# Antibody design against a Verrucomicrobiaceae STAS/SEC14 domain-containing protein

The target is a STAS/SEC14 domain-containing protein from Verrucomicrobiaceae.

Target sequence: MSATLLDAADGIVTITINGRLSPEDLAAAHASAGAYLREWAGGSLLIHGEHFQGWTREGDWADLAFQTANDDLIRKMAIVGDTRWQDLVVIFTAKRMRPFPIEYFPIGQTDEALAWLKS

Starting antibody Fv: VH: EVQLVQSGAEVKKPGDSLKISCKGSGYISLFDWDGWVRQKPGKGLEWMGIITIFFGLKRYSPSSLGQVSISVDKSISTAYLQWSSLKASDTAMYYCARFVFDEESKRPKLAFVYWGQGTLVTVSS VL: QSVLTQPPSVSAAPGQKVTISCSGSNSNFRRARFSWYQQLPETAPKLLIYENSNRPSGIPDRFSGSKSGTSATLGITGLQTGDEADYYCGTFDIVELTGVFGTGTKVTVL

Computed backbone of the complex, before any changes:
């Protein structure tokens, strides 16, 4: 699975992205996170992208409506990953069009990401 | 070696609908974008909007928002610019153009690297 | 409103150097990455410079670009009659996903 829900505790859902991300795996991970966000009536996301290697060409990337399905329940999103991916991730997440802040942290700055999510 | 080939010139009347196309050849990276650029007679280049080919994220210039629709059919490598109701002020040359992803740096070049030949749209009563 | 302003025209004799300025209207252009395009008469634009100073393959090194603050400059050395064209700067803001072209400069070779 290129996207896996690892943990849901203390108001934070943690997802790991490994290898090439597929739209199917992202949608499934997003749905799992949504269940916790609805149960909590809101929460934050931590995305571990340290092993992210891009996106698959296959699958329906043009239909990403699921990405925004829980936007009213998301307080903050932190993404940890290789800084060479940062520009593409800003584009892919549509950061400026979301009702919550999204911040990107380099590999090795998970503690800074967690502190930011709790601030 | 990307080539962008646009649909032919159009002569239309105010109120007509129109959909013009831009067919690309060659390799398409996941983060290549198609954009549309307008040039009215005797005037400069005006950015109209862009669409990410694989992800469908699009943005319009303020003057284009609500006036045109940009779309892509990646299965046939074709981008579209569409009006529901043309105005005489829509008379212009319309270029499609492509931002490309730099595979070496893993970053977009943030510039229109490839250009179509243009589609002249004339709207007169 | 974000505007990129260029001089309407510049001219020089063959072999000479011209520079074309591109001035951003607000502080948001400080983070902008500038591109430059050549439009020969009755043709589509062609990319000359991207990311402020980089030349695509096939663009001769007599074309150069630079950025200072919110402004950019295109330099053309060894001016040739084939360089007679309109030149546009452009930017794309990756955060806002928006672009703008400059007002354009006609280069005349005397």
């Amino acid at each position: 699975m290129s996207a896996t829900l690892l943990d849901a505790a203390d108001g934070i859902v943690t997802i790991t992205i490994n290898g090439r991300l597929s739209p199917e795996d992202l949608a499934a991970a997003h749905a799992s996170a949504g269940a916790y966000l609805r149960e909590w009536a809101g929460g934050s996301l931590l995305i571990h992208g340290e092993h992210f290697q891009g996106w698959t060409r296959e699958g329906d990337w043009a239909d990403l409506a699921f990405q925004t399905a829980n936007d009213d329940l998301i307080r903050k999103m932190a993404i940890v990953g290789d800084t060479r991916w940062q520009d593409l991730v800003v584009i892919f997440t549509a950061k400026r069009m979301r009702p919550f802040p999204i911040e990107y942290f380099p590999i090795g700055q998970t503690d800074e990401a967690l502190a930011w999510l709790k601030s | 070696e990307v080539q962008l080939v646009q649909s032919g010139a159009e002569v239309k009347k105010p109120g007509d609908s129109l959909k013009i196309s831009c067919k690309g050849s060659g390799y398409i990276s996941l983060f290549d974008w198609d954009g549309w650029v307008r040039q009215k007679p005797g005037k400069g280049l005006e950015w109209m909007g862009i669409i990410t080919i694989f992800f469908g994220l699009k943005r319009y210039s303020p003057s284009s928002l609500g006036q045109v629709s940009i779309s892509v059919d990646k299965s046939i490598s074709t981008a579209y610019l569409q009006w529901s109701s043309l105005k005489a002020s829509d008379t212009a040359m319309y270029y499609c153009a492509r931002f490309v992803f730099d595979e070496e740096s893993k970053r977009p070049k943030l510039a229109f690297v490839y250009w179509g030949q243009g589609t002249l749209v004339t709207v007169s009563s | 409103q974000s505007v990129l302003t260029q001089p309407p025209s510049v001219s020089a004799a063959p072999g000479q150097k011209v520079t074309i300025s591109c001035s951003g209207s607000n502080s948001n252009f400080r983070r902008a990455r500038f591109s430059w395009y050549q439009q020969l008469p009755e043709t589509a634009p062609k990319l000359l410079i991207y990311e402020n100073s980089n030349r695509p393959s096939g663009i001769p090194d007599r074309f150069s670009g630079s950025k200072s603050g919110t402004s950019a400059t295109l330099g053309i050395t060894g001016l040739q009659t084939g360089d007679e064209a309109d030149y546009y700067c452009g930017t794309f803001d990756i955060v806002e996903l928006t672009g703008v072209f400059g007002t354009g400069t006609k280069v005349t070779v005397l």

All structures and outcomes here are a structural model's predictions, plausible but untested by experiment.

## The heavy-chain loops and the interface rim

The first step changes heavy-chain Phe55 to Glu and Phe101 to Trp (numbering each chain sequentially), and predicted affinity falls sharply. In the starting template, Phe55 rests against target Trp55, Trp61, Leu64 and Phe92, and Phe101 against target Leu88. The variant cannot be placed reliably. Burying a carboxylate among nonpolar residues is probably costly, though the bulkier Trp may contribute.

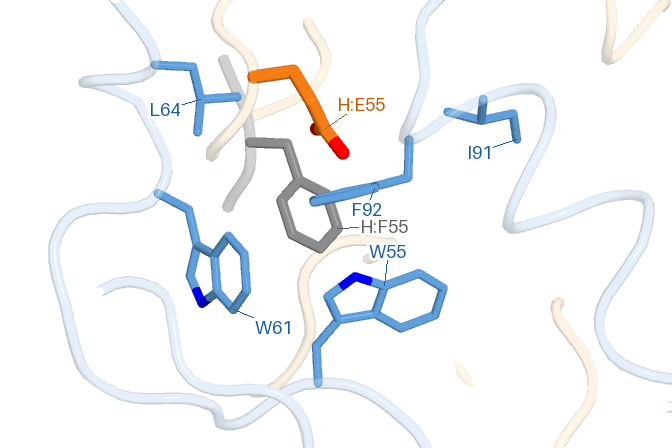
Heavy-chain Phe55 to Glu near target Trp55, Trp61, Leu64 and Phe92, with the old side chain gray, the new orange and the target blue. Here and below, any dashes link polar atoms that lie close in one sampled model; a bond that most other predictions lack is treated as absent in the text.

Heavy-chain Phe31 to Val gives a poorer predicted binder. The Phe ring lies against target Trp55, Leu88, Ile91 and Phe92, whereas with Val the binding mode is uncertain. A short, branched side chain probably cannot cover this surface as a flat ring does.

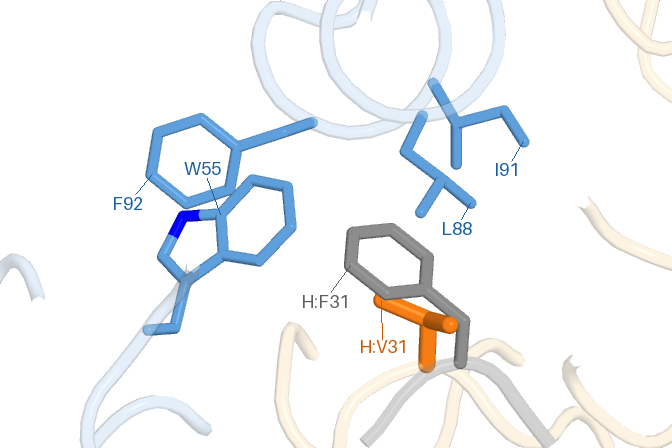
Heavy-chain Phe31 to Val near target Trp55, Leu88, Ile91 and Phe92.

Heavy-chain Ser105 to Asp leaves predicted affinity about level. Ser only grazes target Arg84, and Asp finds no lasting partner despite its complementary charge. The template stays as it is.

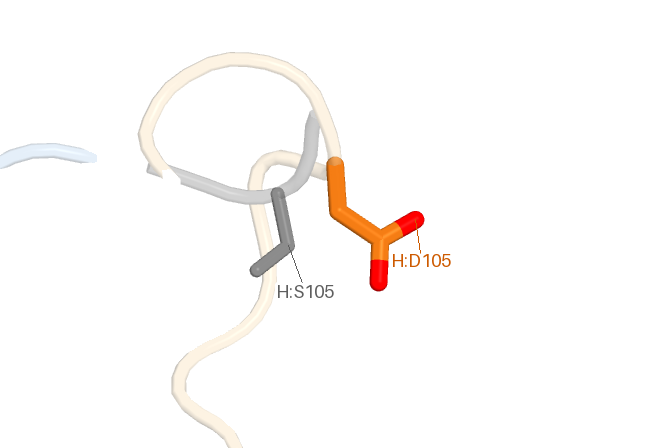
Heavy-chain Ser105 to Asp, with no target residue near enough to show.

Light-chain Leu97 to Val is predicted to diminish binding. Leu just reaches target Ile91, and the variant has no dependable placement. Shortening the side chain may put Ile91 out of range, although so faint a contact is an incomplete explanation.

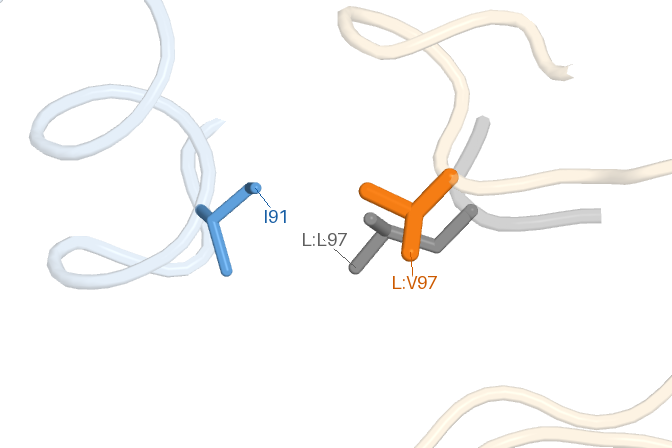
Light-chain Leu97 to Val beside target Ile91.

With heavy-chain Arg59 to Lys, predicted binding is essentially unchanged, and the template keeps Arg. The edit preserves the charge and gives up a glancing contact with target Met97, which apparently contributes little.

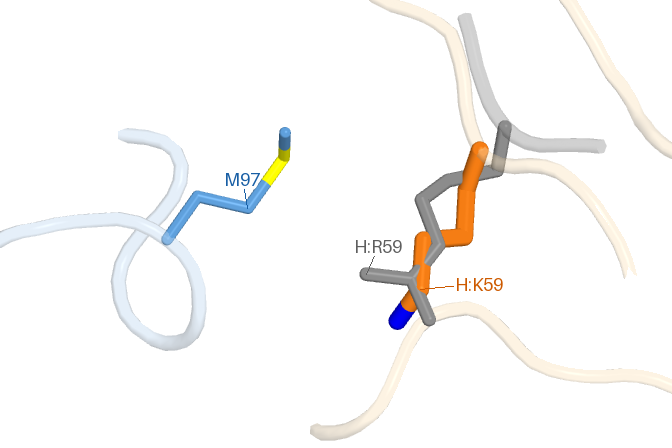
Heavy-chain Arg59 to Lys beside target Met97.

The next step pairs heavy-chain Phe54 to Gly with light-chain Val95 to Ser, and predicted affinity falls. Phe54 lies against target Arg57, while Val95 only brushes target Arg96. The new complex is too uncertain to read. Losing the ring and loosening its loop is a plausible cause, but the edits are not separated.

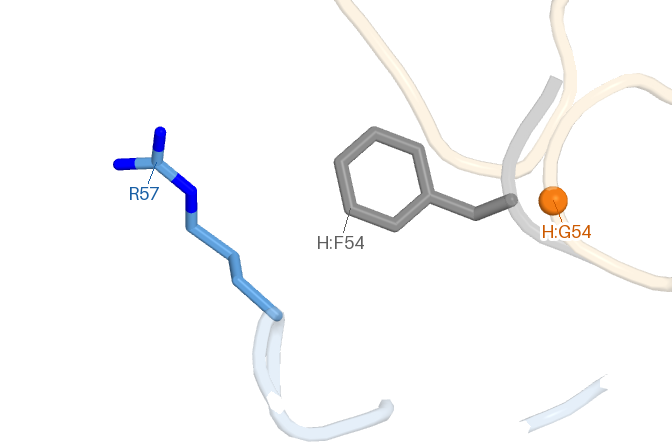
Heavy-chain Phe54 to Gly beside target Arg57.

Heavy-chain Leu30 to Ile with Phe101 to Leu makes little difference to predicted affinity, and neither is kept. Ile30 holds target Trp55 but lets go of target Arg57, and Leu101 meets target Leu88 as Phe did. Heavy-chain Phe55 also loses touch with target Trp55. These positions seem to tolerate some reshaping when both remain hydrophobic.

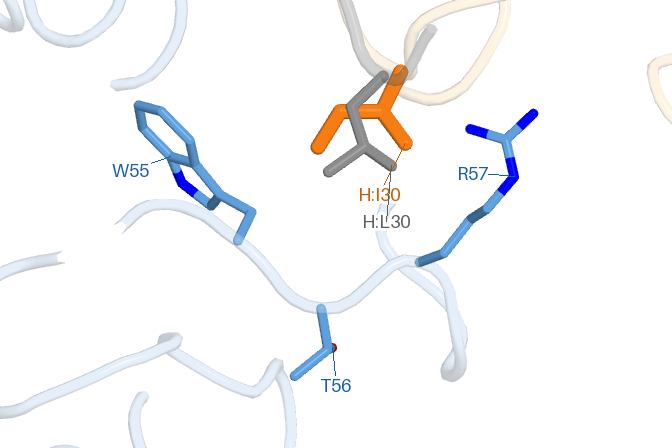
Heavy-chain Leu30 to Ile near target Trp55, Thr56 and Arg57.

Combining heavy-chain Phe31 to Ser and Phe55 to Met yields a much poorer predicted binder. Both original rings press on target Trp55 and Phe92, and without them no trustworthy arrangement emerges. Small, polar Ser and flexible Met probably replace that broad aromatic surface badly, though their individual shares are unknown.

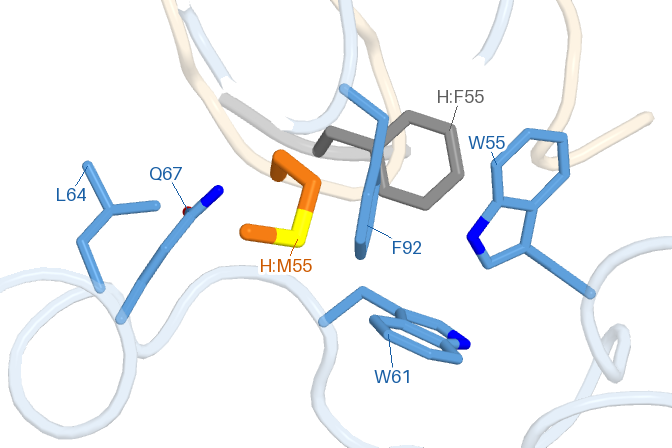
Heavy-chain Phe55 to Met near target Trp55, Trp61, Leu64 and Phe92.

Heavy-chain Leu57 to Ile is predicted to boost binding and enters the template. Leu contacts target Ala94, whereas Ile meets target Leu64 and Phe92, and heavy-chain Phe54 now reaches target Trp61. Branching closer to the backbone seems to direct the same nonpolar bulk toward the patch that heavy-chain Phe55 occupies.

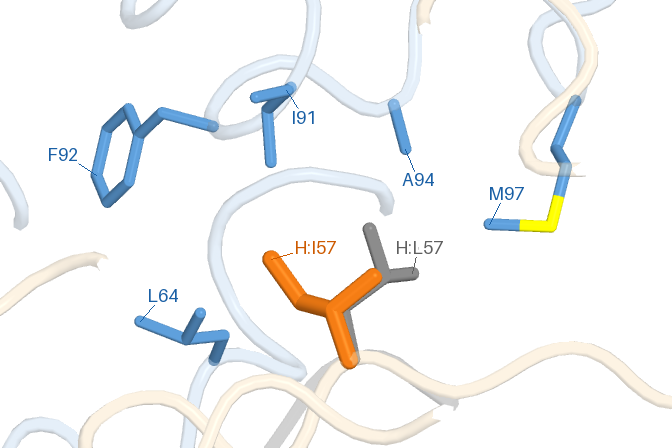
Heavy-chain Leu57 to Ile near target Leu64, Phe92 and Ala94.

## Around target Arg57

When heavy-chain Tyr27 to Ser is applied to this template, predicted affinity falls. Tyr both hydrogen-bonds to target Arg57 and lies against it, while Ser makes no stable contact. Ser also has a hydroxyl, but presumably cannot deliver it that far without the ring.

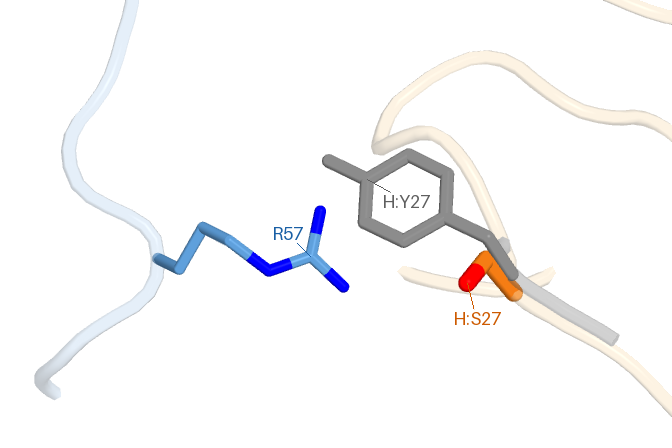
Heavy-chain Tyr27 to Ser beside target Arg57.

Heavy-chain Tyr27 to His with Phe54 to Arg is predicted to diminish binding greatly. Both original rings contact target Arg57, and Phe54 also meets target Trp61. The variant's position on the target is unresolved. His may miss the hydrogen bond that Tyr makes, and the new Arg may repel target Arg57.

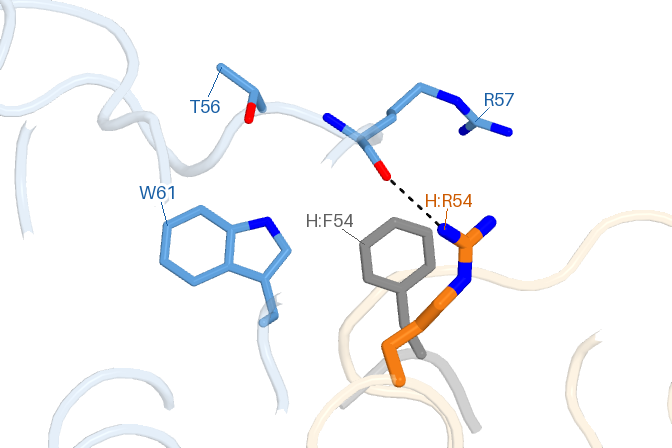
Heavy-chain Phe54 to Arg near target Thr56, Arg57 and Trp61.

Heavy-chain Leu30 to His with light-chain Glu96 to Leu makes a far poorer predicted binder. Leu30 sits against target Trp55 and Arg57, and Glu96 forms a salt bridge with target Arg96. No reliable structure shows the new contacts, but Leu cannot keep that bridge, and His brings polarity to a nonpolar contact. Either could matter.

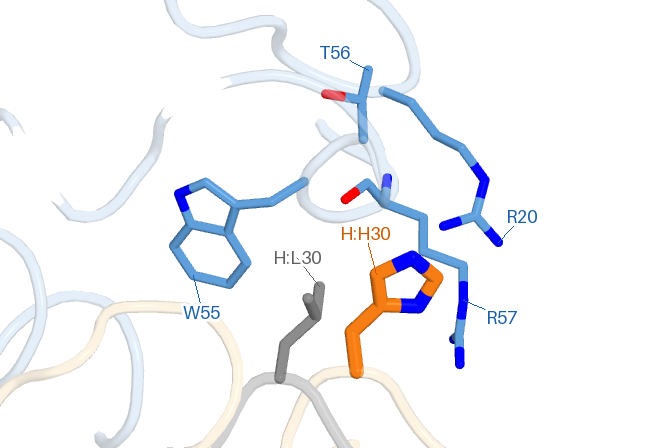
Heavy-chain Leu30 to His near target Arg20, Trp55, Thr56 and Arg57.

## The target's Asp87 helix and neighboring Trp55 loop

With heavy-chain Leu110 to Tyr and light-chain Leu97 to Phe, predicted affinity rises, and both join the template. Leu110 has no consistent partner, whereas Tyr leans on target Asp87 and hydrogen-bonds to it. Phe97 turns a marginal contact with target Ile91 into a full one, although heavy-chain Phe54 loses target Trp61. Longer reach plausibly helps at both positions and fits the earlier Val97 result, but neither edit can be credited alone.

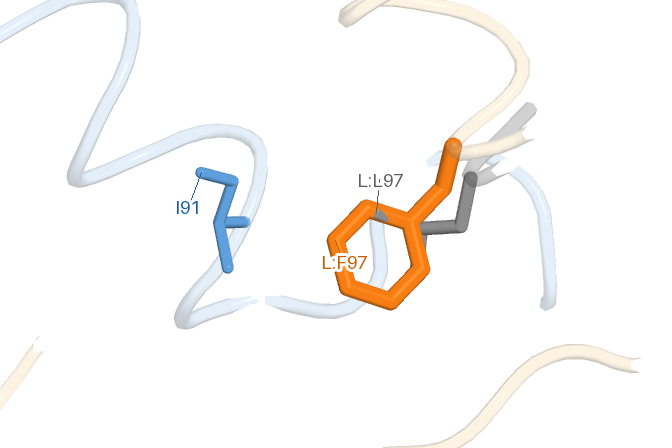
Light-chain Leu97 to Phe beside target Ile91.

Heavy-chain Leu30 to Gly with Lys58 to Leu gives a poorer predicted binder. Gly30 loses target Trp55 and only skims target Arg57, while Leu58 drops a faint contact with target Met97. Nearby, heavy-chain Tyr27 releases target Arg57, and heavy-chain Phe31 leaves target Ile91. In exchange, heavy-chain Ser29 gains a backbone hydrogen bond to target Arg57, and heavy-chain Phe54 reaches target Trp55 and Trp61. Gly may let the loop rearrange, with the new contacts failing to repay the losses.

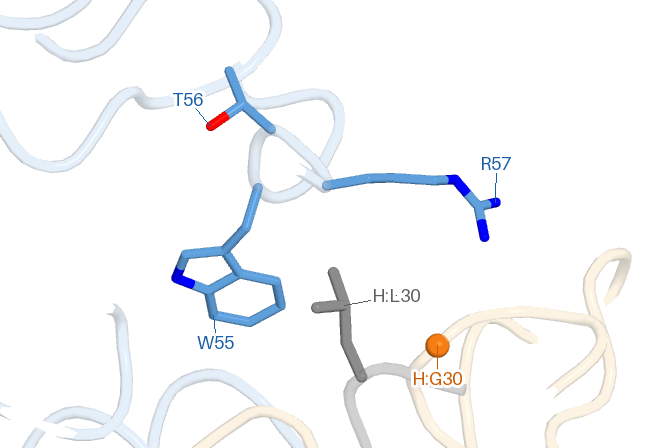
Heavy-chain Leu30 to Gly near target Trp55, Thr56 and Arg57.

Heavy-chain Phe31 to His is predicted to boost binding and is carried forward. His keeps target Trp55 and Leu88 but gives up Ile91. Heavy-chain Leu30 picks up target Thr56, and heavy-chain Tyr110 stops leaning on target Asp87. These contacts do not readily explain the gain. Unlike Val and Ser, however, His preserves a flat ring, which may be what this position needs.

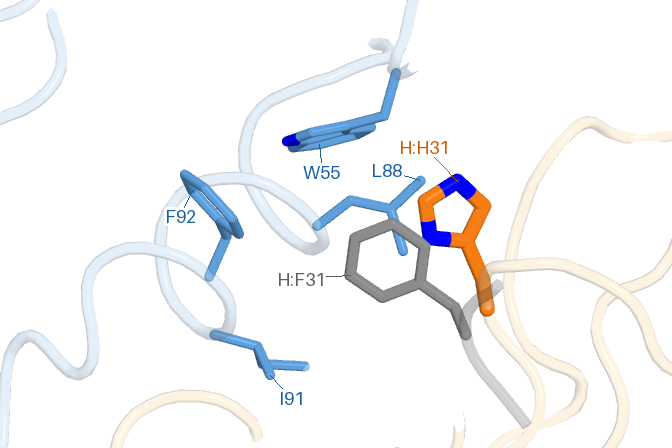
Heavy-chain Phe31 to His near target Trp55, Leu88, Ile91 and Phe92.

After light-chain Val95 to Asn, predicted affinity holds about steady, and the template is unchanged. Val grazes target Arg96, and Asn grazes both it and target Val90, consistent with a peripheral position.

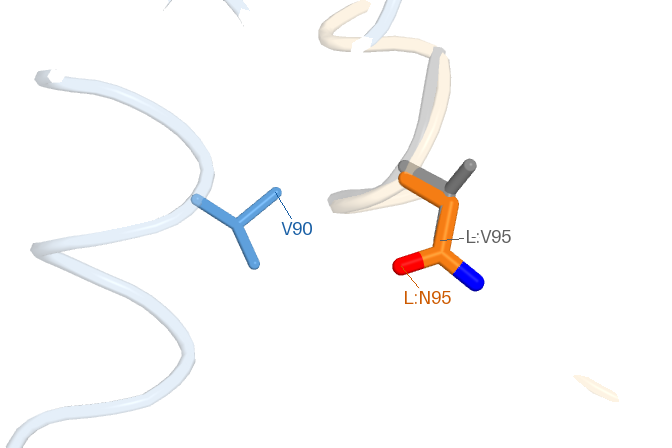
Light-chain Val95 to Asn beside target Val90.

Light-chain Ile94 to Val together with Val95 to Asn produces a better predicted binder, and both are kept. Val94 retains target Asp87 and Ile91 and adds Val90, while Asn95 again only brushes target Val90 and Arg96. Since Asn95 alone is neutral, the gain points to Val94, by itself or in concert with its neighbor. The smaller side chain may seat the loop more closely on the helix.

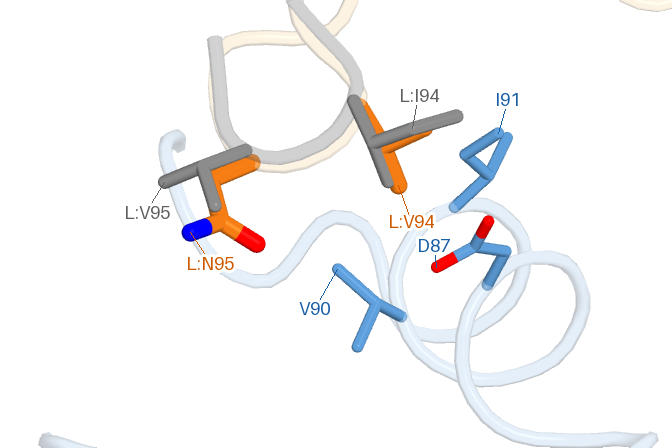
Light-chain Ile94 to Val and Val95 to Asn near target Asp87, Val90 and Ile91.

## The whole interface

This last template is the best design and a far better predicted binder than the start. It carries heavy-chain Phe31 to His, Leu57 to Ile and Leu110 to Tyr, with light-chain Ile94 to Val, Val95 to Asn and Leu97 to Phe.

Final design: VH: EVQLVQSGAEVKKPGDSLKISCKGSGYISLHDWDGWVRQKPGKGLEWMGIITIFFGIKRYSPSSLGQVSISVDKSISTAYLQWSSLKASDTAMYYCARFVFDEESKRPKYAFVYWGQGTLVTVSS VL: QSVLTQPPSVSAAPGQKVTISCSGSNSNFRRARFSWYQQLPETAPKLLIYENSNRPSGIPDRFSGSKSGTSATLGITGLQTGDEADYYCGTFDVNEFTGVFGTGTKVTVL

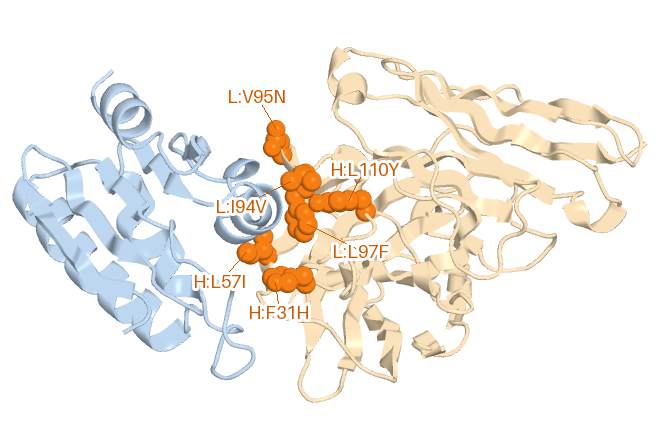
The final complex, with the target pale blue, the binder pale orange and side chains that differ from the start as orange spheres.

On the nonpolar surface formed by target Trp55, Trp61, Leu64, Leu88 and Phe92, the predictions favor heavy-chain rings at 31 (His over Phe) and 55 (Phe), with branched hydrophobic residues at 30 and 57 (Ile over Leu at 57). Around target Arg57, they favor keeping heavy-chain Tyr27 and Phe54, alongside the backbone hydrogen bond from heavy-chain Ile28.

Along the helix, target Val90 and Ile91 suit compact light-chain Val94, with light-chain Phe97 and heavy-chain Trp33 also covering Ile91. The charged residues take complementary partners: heavy-chain Tyr110 and light-chain Arg33 for target Asp87, and light-chain Glu96 for target Arg96. Heavy-chain Arg59 ends up against target Met97 but near the like charge of target Arg96, a possible liability.

The predictions argue against small side chains at heavy-chain 27 and 31 and light-chain 97. Less firmly, because the evidence comes from paired edits, they also disfavor charge at heavy-chain 54 or 55, Gly at heavy-chain 30 or 54, and loss of the acid at light-chain 96.